User: What is the target, and where does the binder sit?

Model: It is a MazG-like family protein from Actinomycetes. The site is mostly helical, a nonpolar strip bordered by glutamates and loops. All structures and binding outcomes here come from computation, not experiment.

User: The target is MSTAPNVHMLDIAAIAELAGFLNRHNGREVGEMSMQMLKLAEEYGEAVSAWIGYTGQNPRKGVTHSLDDVLDELADVAIAAMVGIQRLGADPATVIGAKIAQMQGRYDRVEATR

The starting 69-residue minibinder, which meets it with two helices, is SAFDELLEQARKLLRALKRLVRDYKDKVAALGGGASAAQKNDLRRQQKMLARIKKRLADAFDVDMDDDD

Modelled complex:
Amino acid sequence: MSTAPNVHMLDIAAIAELAGFLNRHNGREVGEMSMQMLKLAEEYGEAVSAWIGYTGQNPRKGVTHSLDDVLDELADVAIAAMVGIQRLGADPATVIGAKIAQMQGRYDRVEATR
Amino acid sequence: SAFDELLEQARKLLRALKRLVRDYKDKVAALGGGASAAQKNDLRRQQKMLARIKKRLADAFDVDMDDDD
Repeated sequence: MSTAPNVHMLDIAAIAELAGFLNRHNGREVGEMSMQMLKLAEEYGEAVSAWIGYTGQNPRKGVTHSLDDVLDELADVAIAAMVGIQRLGADPATVIGAKIAQMQGRYDRVEATR
Repeated sequence: SAFDELLEQARKLLRALKRLVRDYKDKVAALGGGASAAQKNDLRRQQKMLARIKKRLADAFDVDMDDDD
């Protein structure tokens, strides 16, 4: 069955809407915001589980996951991190963009010293 | 091995999360009867999430995640 292309681009405005909803309904007190950190750790755990299942590293279970499963969980990690940044009052695109520029500067210095 | 190193990093993460939840538990306990319903609920939610994370990692690695051993 043919369908329209499933191309969905990263929508920073949607991240802001999600974060705003959570802030309005759950608040931003330390107890609630600590849940945001635990959610990120939950997504990390799912990504680790998918990676172990994809690579077959658990000798009892073998290969149980696909590459798509790993990519899905890594996307969830990224979303949780962006929501966390936004809930803390910063723009994820700006914060992540600054970190990318920092990382690129390190690579340029390494290349220059060769 | 790569598996053993991943397990060690997961255990380090779990220890940090345990400290995070314990610190909040101590804050709520220090408030005693002054702790709000929302604060008590947040602690309960944190404890449930921590237990879920521990179980997921234990299942993924097929080991006991209690790391003080």

Is it true that changing binder leucine 6 to phenylalanine would leave binding unaffected?

Model: Yes, predicted binding is essentially unaffected. Phe6 keeps the first helix's contacts with target Val48 and Ile52 and adds Trp51, while binder Leu57 reaches Val48. The extra contact brings no clear benefit, so the start remains the incumbent, the best design so far.

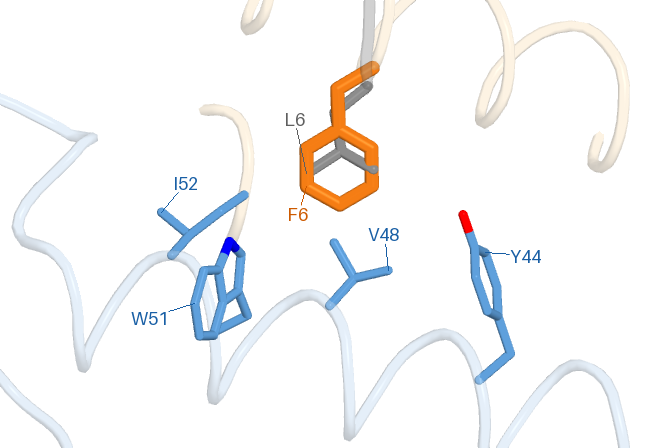
Leucine 6 to phenylalanine near target Val48, Trp51 and Ile52, with the old side chain gray, the new orange and target residues blue. Only one of the repeated predictions is pictured each time, with dashes for its possible hydrogen bonds; the discussion ignores those that don't recur across predictions.

User: Do tyrosine 24 to asparagine and arginine 56 to histidine together impair binding?

Model: Yes, predicted binding is severely impaired. In the incumbent, Tyr24 rests against target Val30 and Gly31, and Arg56 forms a salt bridge with target Glu46. The variant has no reliable placement, so its contacts are unknown.

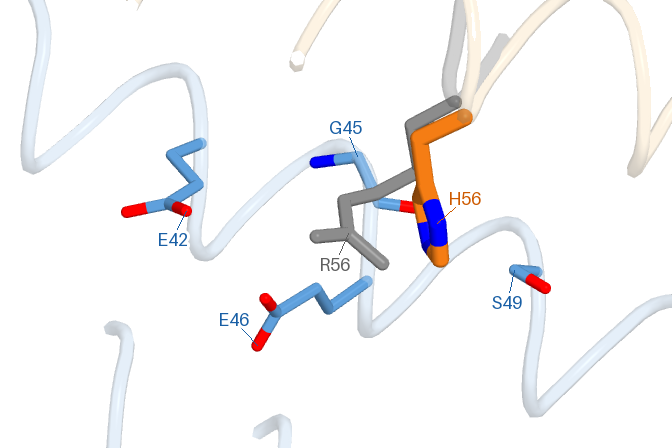
Arginine 56 to histidine near target Glu42, Gly45 and Glu46.

User: Is binding lower or higher after isoleucine 53 to leucine and phenylalanine 61 to leucine?

Model: Much lower, by prediction. On the second helix, Ile53 normally meets target Leu38, Ala41 and Glu42, while Phe61 covers target Val48 and Ile52. Both replacements are nonpolar, so shape may matter, though the variant's position is uncertain.

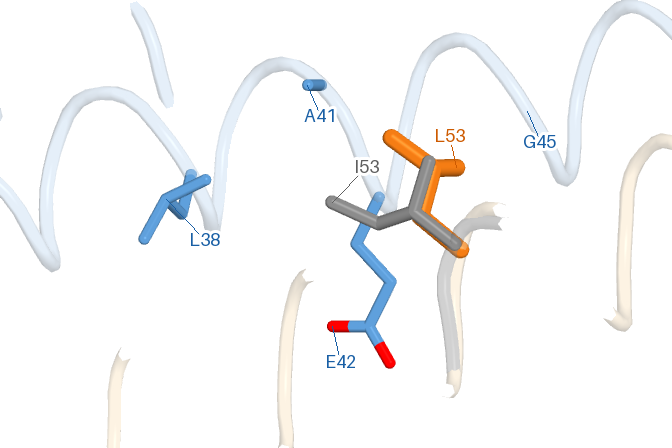
Isoleucine 53 to leucine, overlaid on the earlier pose, near target Leu38, Ala41 and Glu42.

User: Would leucine 20 to phenylalanine with methionine 49 to isoleucine leave binding unaffected?

Model: No, it is predicted to drop sharply. The original residues both touch target Leu38. A bulkier ring or a stiffer branched chain might crowd it, but no dependable structure emerges to check.

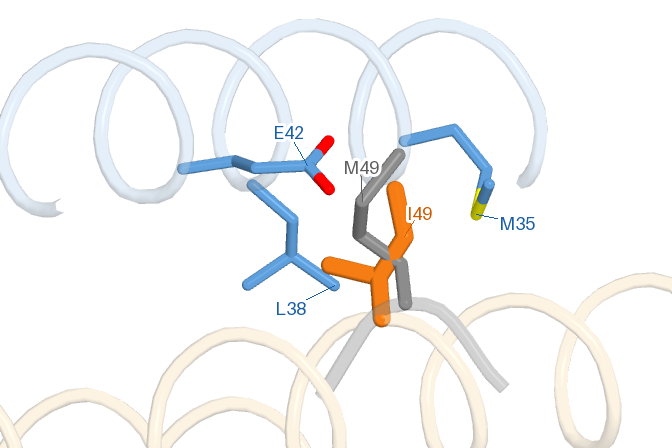
Methionine 49 to isoleucine near target Met35, Leu38 and Glu42.

User: Do leucine 13 to tyrosine and aspartate 42 to histidine impair binding?

Model: Yes, modelled binding is impaired. Tyr13 still meets target Tyr44. His42 removes a negative charge beside target Glu32 but loses the hydrogen bond to its backbone. Either change could be responsible.

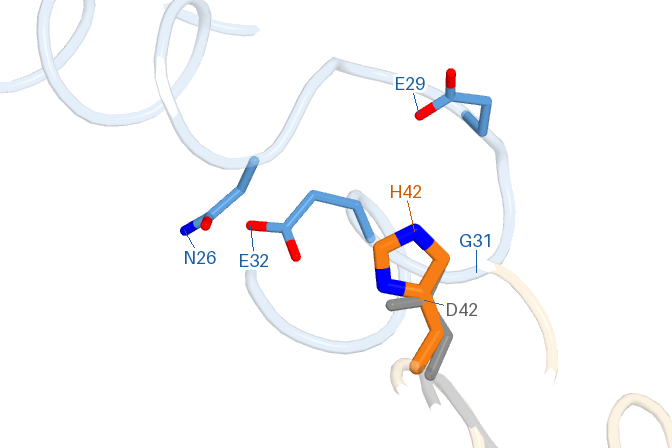
Aspartate 42 to histidine near target Gly31 and Glu32.

User: Is binding lower or higher after arginine 45 to tyrosine and arginine 56 to serine?

Model: Lower, in the prediction. Neutral replacements cannot keep the salt bridges to target Glu32 and Glu46, a possible cause, although the variant cannot be placed with confidence.

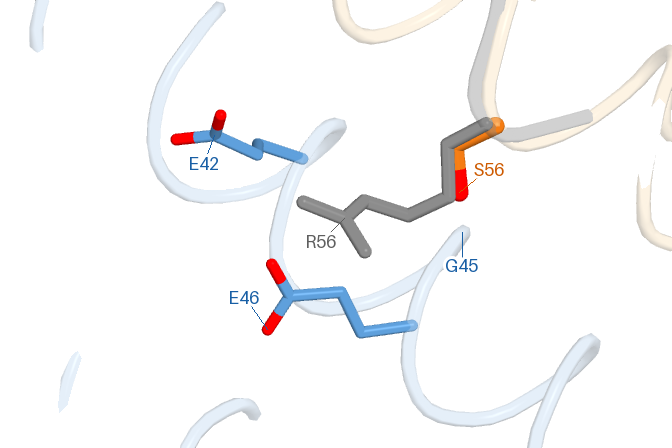
Arginine 56 to serine near target Glu42, Gly45 and Glu46.

User: Is it true that leucine 17 to tyrosine would leave binding unaffected?

Model: No, it is expected to drop. Leu17 nestles against target Leu38 and Ala41, where a large ring with a hydroxyl may not fit. The variant's own pose is unresolved.

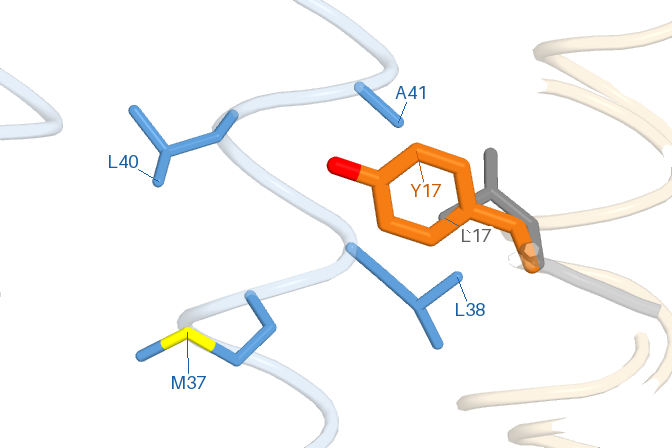
Leucine 17 to tyrosine near target Leu38 and Ala41.

User: Does aspartate 42 to threonine impair binding?

Model: No, it improves predicted binding. Asp42 holds a negative charge beside target Glu32. Thr42 is neutral and still hydrogen-bonds to that residue, so it probably relieves repulsion while keeping a polar link. Although binder Tyr24 loses touch with target Val30, this variant becomes the incumbent.

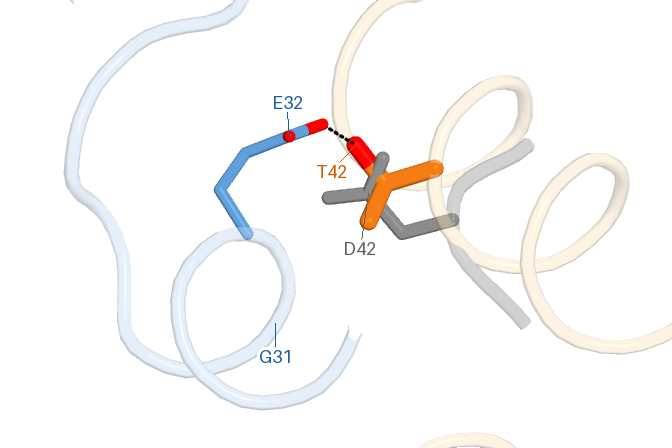
Aspartate 42 to threonine near target Gly31 and Glu32.

User: Is binding lower or higher after phenylalanine 3 to methionine and arginine 56 to asparagine?

Model: Higher, as computed. Met3 keeps the contacts with target Ile52 and Gln57. Asn56 loses contact with target Gly45 and trades the Glu46 salt bridge for a hydrogen bond, so that bridge appears dispensable. The contacts do not explain the gain, but both changes enter the incumbent.

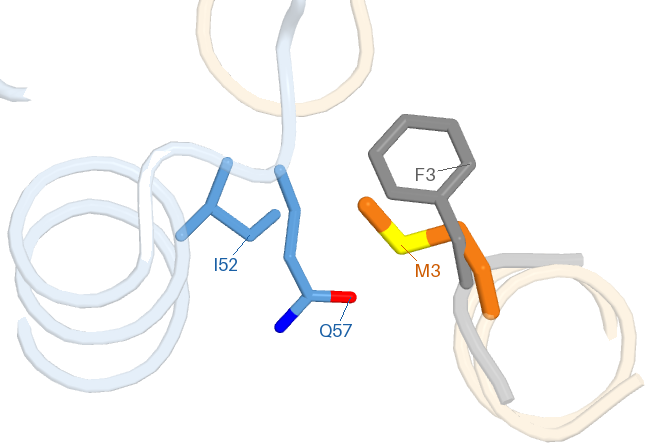
Phenylalanine 3 to methionine near target Ile52 and Gln57.

User: Would asparagine 56 to isoleucine with leucine 57 to phenylalanine leave binding unaffected?

Model: No, predicted binding rises. Ile56 gives up the hydrogen bond and lies against target Gly45 and Glu46. Phe57 covers target Tyr44 and Gly45, whereas leucine only grazes Gly45. Glycine has no side chain, so the pair plausibly fills the space above it. This variant is now the incumbent.

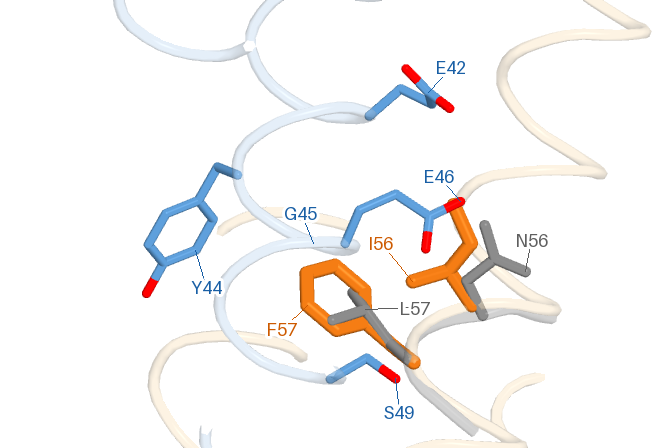
Asparagine 56 to isoleucine and leucine 57 to phenylalanine near target Tyr44, Gly45 and Glu46.

User: Do threonine 42 to aspartate and alanine 60 to tyrosine impair binding?

Model: Yes, heavily, in the model. Asp42 restores the like charge beside target Glu32. Tyr60 reaches beyond target Ser49 to Ile52 and His65, while binder Tyr24 and Lys27 lose their holds on target Glu29 and Val30. Repulsion probably contributes, and the ring may shift the binder.

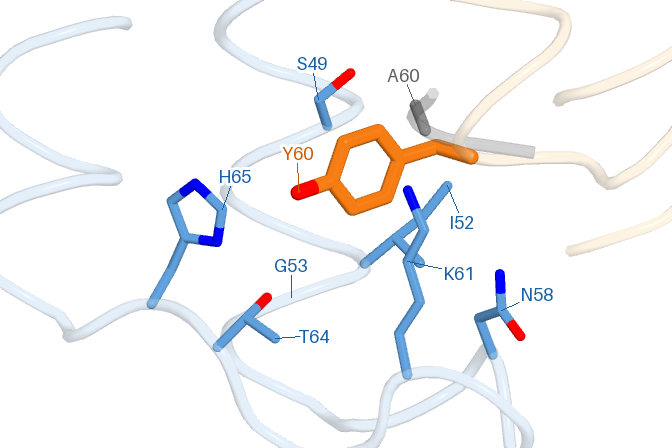
Alanine 60 to tyrosine near target Ser49, Ile52 and His65.

User: Is binding lower or higher after leucine 20 to asparagine and alanine 60 to lysine?

Model: It is predicted to be far lower. Asn20 swaps nonpolar contact with target Ser34 for a hydrogen bond, and Lys60 still meets target Ser49. Binder Arg52 even gains a salt bridge to target Glu46. Shielding polar groups from water may cost more than these bonds repay.

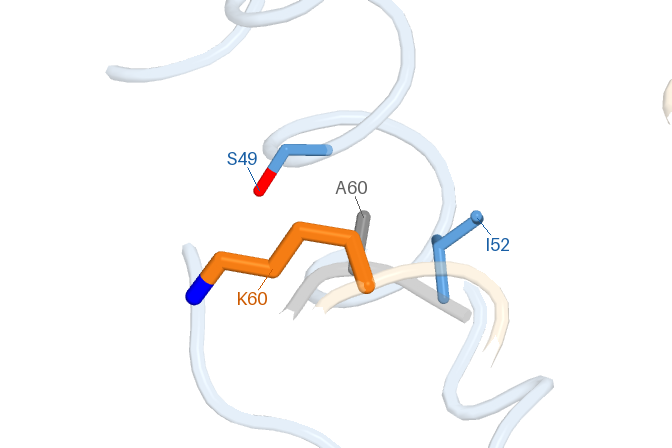
Alanine 60 to lysine near target Ser49 and Ile52.

User: Is it true that alanine 16 to serine with methionine 49 to alanine would leave binding unaffected?

Model: Yes, it is essentially unaffected in the prediction. Position 16 has no stable target contact either way. Ala49 keeps target Met35 but loses Leu38 and Glu42, suggesting that methionine's reach is not essential. The incumbent stays.

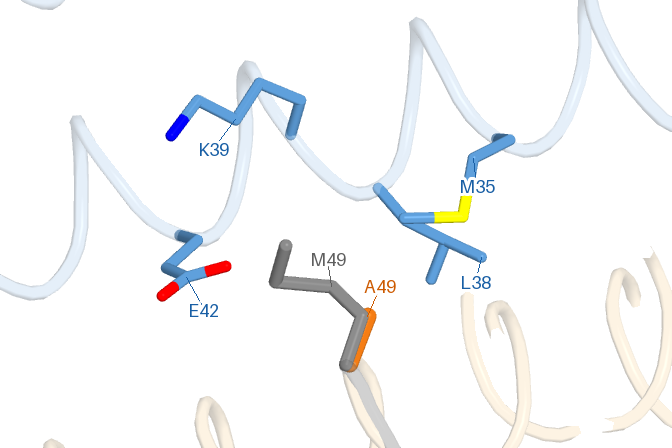
Methionine 49 to alanine near target Met35, Leu38 and Glu42.

User: Does arginine 45 to methionine impair binding?

Model: Yes, computed binding is impaired. Met45 preserves the contact with target Met35 but loses the salt bridge to target Glu32. As this is the only change, the positive charge likely matters.

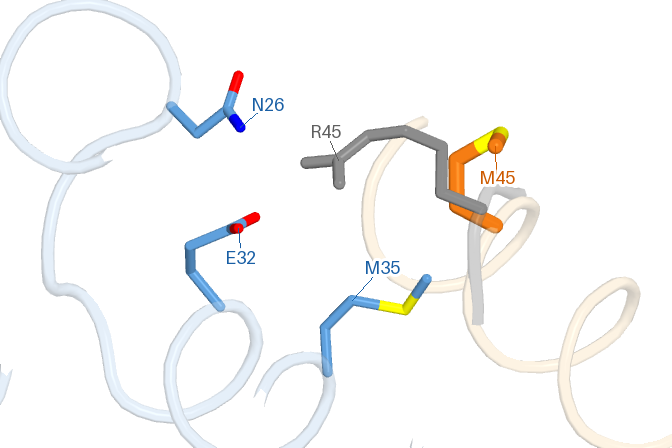
Arginine 45 to methionine near target Glu32 and Met35.

User: Is binding lower or higher after tyrosine 24 to glycine and glutamine 46 to asparagine?

Model: Lower, as modelled. Gly24 loses tyrosine's hydrogen bond to target Glu29 and its contact with Gly31. The shorter Asn46 still bonds to the target's Gly31 backbone but misses Met35. Both thin the interface, and glycine may also loosen the helix.

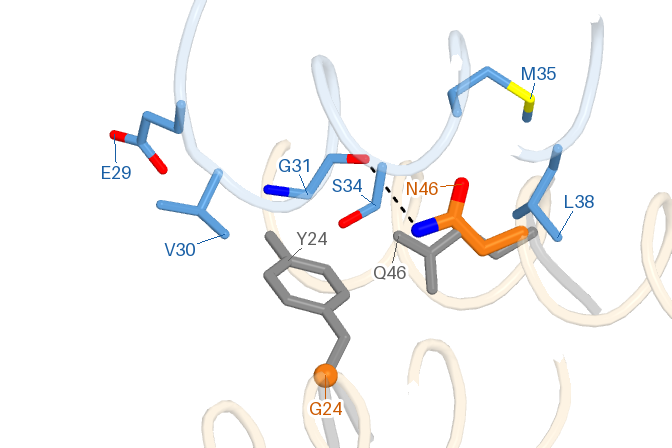
Glutamine 46 to asparagine and tyrosine 24 to glycine near target Glu29, Gly31 and Met35.

User: Would arginine 52 to tryptophan with isoleucine 53 to leucine leave binding unaffected?

Model: No, predicted binding drops. Trp52 adds a hydrogen bond to target Glu42, but Leu53 keeps only target Ala41, losing Leu38 and Glu42. Isoleucine's branching may fit better, though the lost positive charge could also matter.

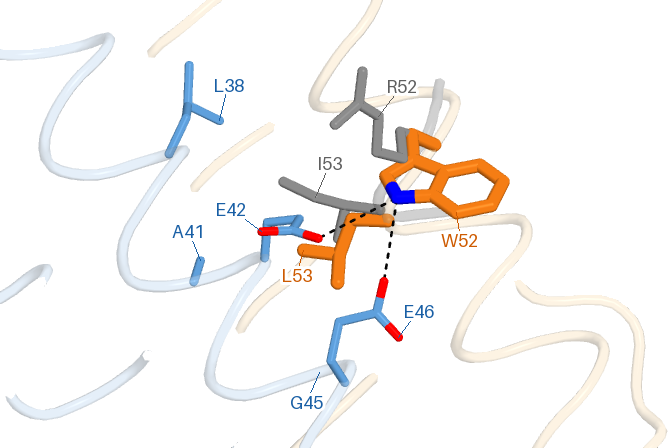
Isoleucine 53 to leucine and arginine 52 to tryptophan near target Leu38, Ala41 and Glu42.

User: Do methionine 49 to glutamine and isoleucine 56 to phenylalanine impair binding?

Model: Yes, the expected loss is large. Gln49 keeps methionine's contacts and adds a hydrogen bond to target Glu42. Phe56 shifts from target Gly45 toward Glu42, and binder Leu6 loses target Val48. An amide beside nonpolar residues or an oversized ring could be the cause.

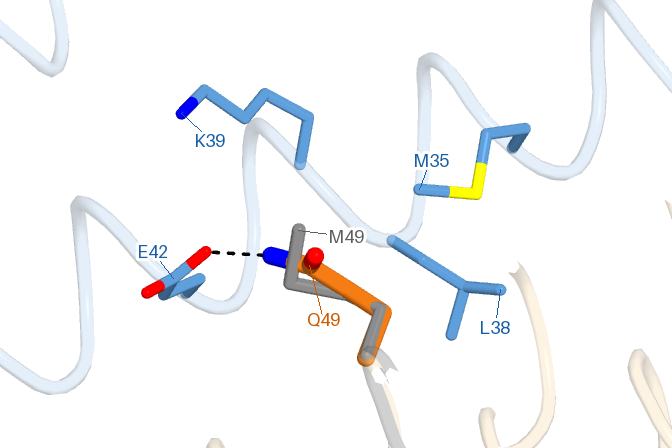
Methionine 49 to glutamine near target Met35, Leu38 and Glu42.

User: Is binding lower or higher after arginine 45 to threonine and isoleucine 53 to asparagine?

Model: Much lower, the prediction says. Thr45 loses the salt bridge to target Glu32, and binder Thr42 lets go of that residue too. Asn53 hydrogen-bonds to the target backbone but gives up nonpolar contact with Leu38, apparently a poor exchange.

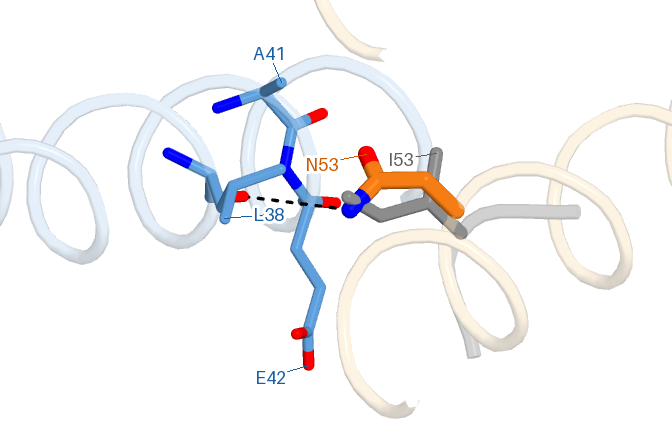
Isoleucine 53 to asparagine near target Leu38, Ala41 and Glu42.

User: Which design is best overall?

Model: The incumbent carrying Met3, Thr42, Ile56 and Phe57. It has a confidently modelled interface and is predicted to bind far better than the start. Its sequence is SAMDELLEQARKLLRALKRLVRDYKDKVAALGGGASAAQKNTLRRQQKMLARIKKIFADAFDVDMDDDD

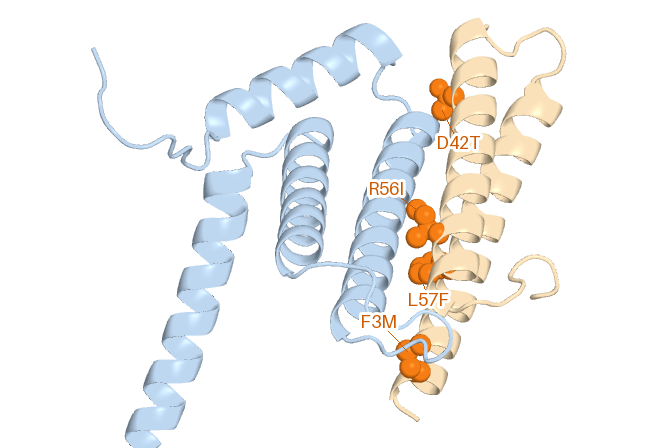
The final complex, with the target pale blue, the binder pale orange and side chains differing from the start as orange spheres.

User: What does this target want from a binder?

Model: The predictions favor a closely fitted nonpolar core, with Leu17 and Ile53 against target Leu38 and Ala41, and the pair Ile56 and Phe57 over target Gly45. Leu6 and Phe61 cover target Val48, while Tyr24 and Gln46 hold the edge near target Gly31. Beside target Glu32, they favor positive Arg45 and a neutral hydrogen-bonding threonine at 42. Phenylalanine at 6 and alanine at 49 appear tolerated.

They argue against aspartate at 42, losing the charge at 45 and tyrosine at 17. Less certainly, since those changes come in pairs, they disfavor polar residues at 20 and 53, leucine at 53 and bulk at 60. Extra contacts or hydrogen bonds alone do not assure better predicted binding.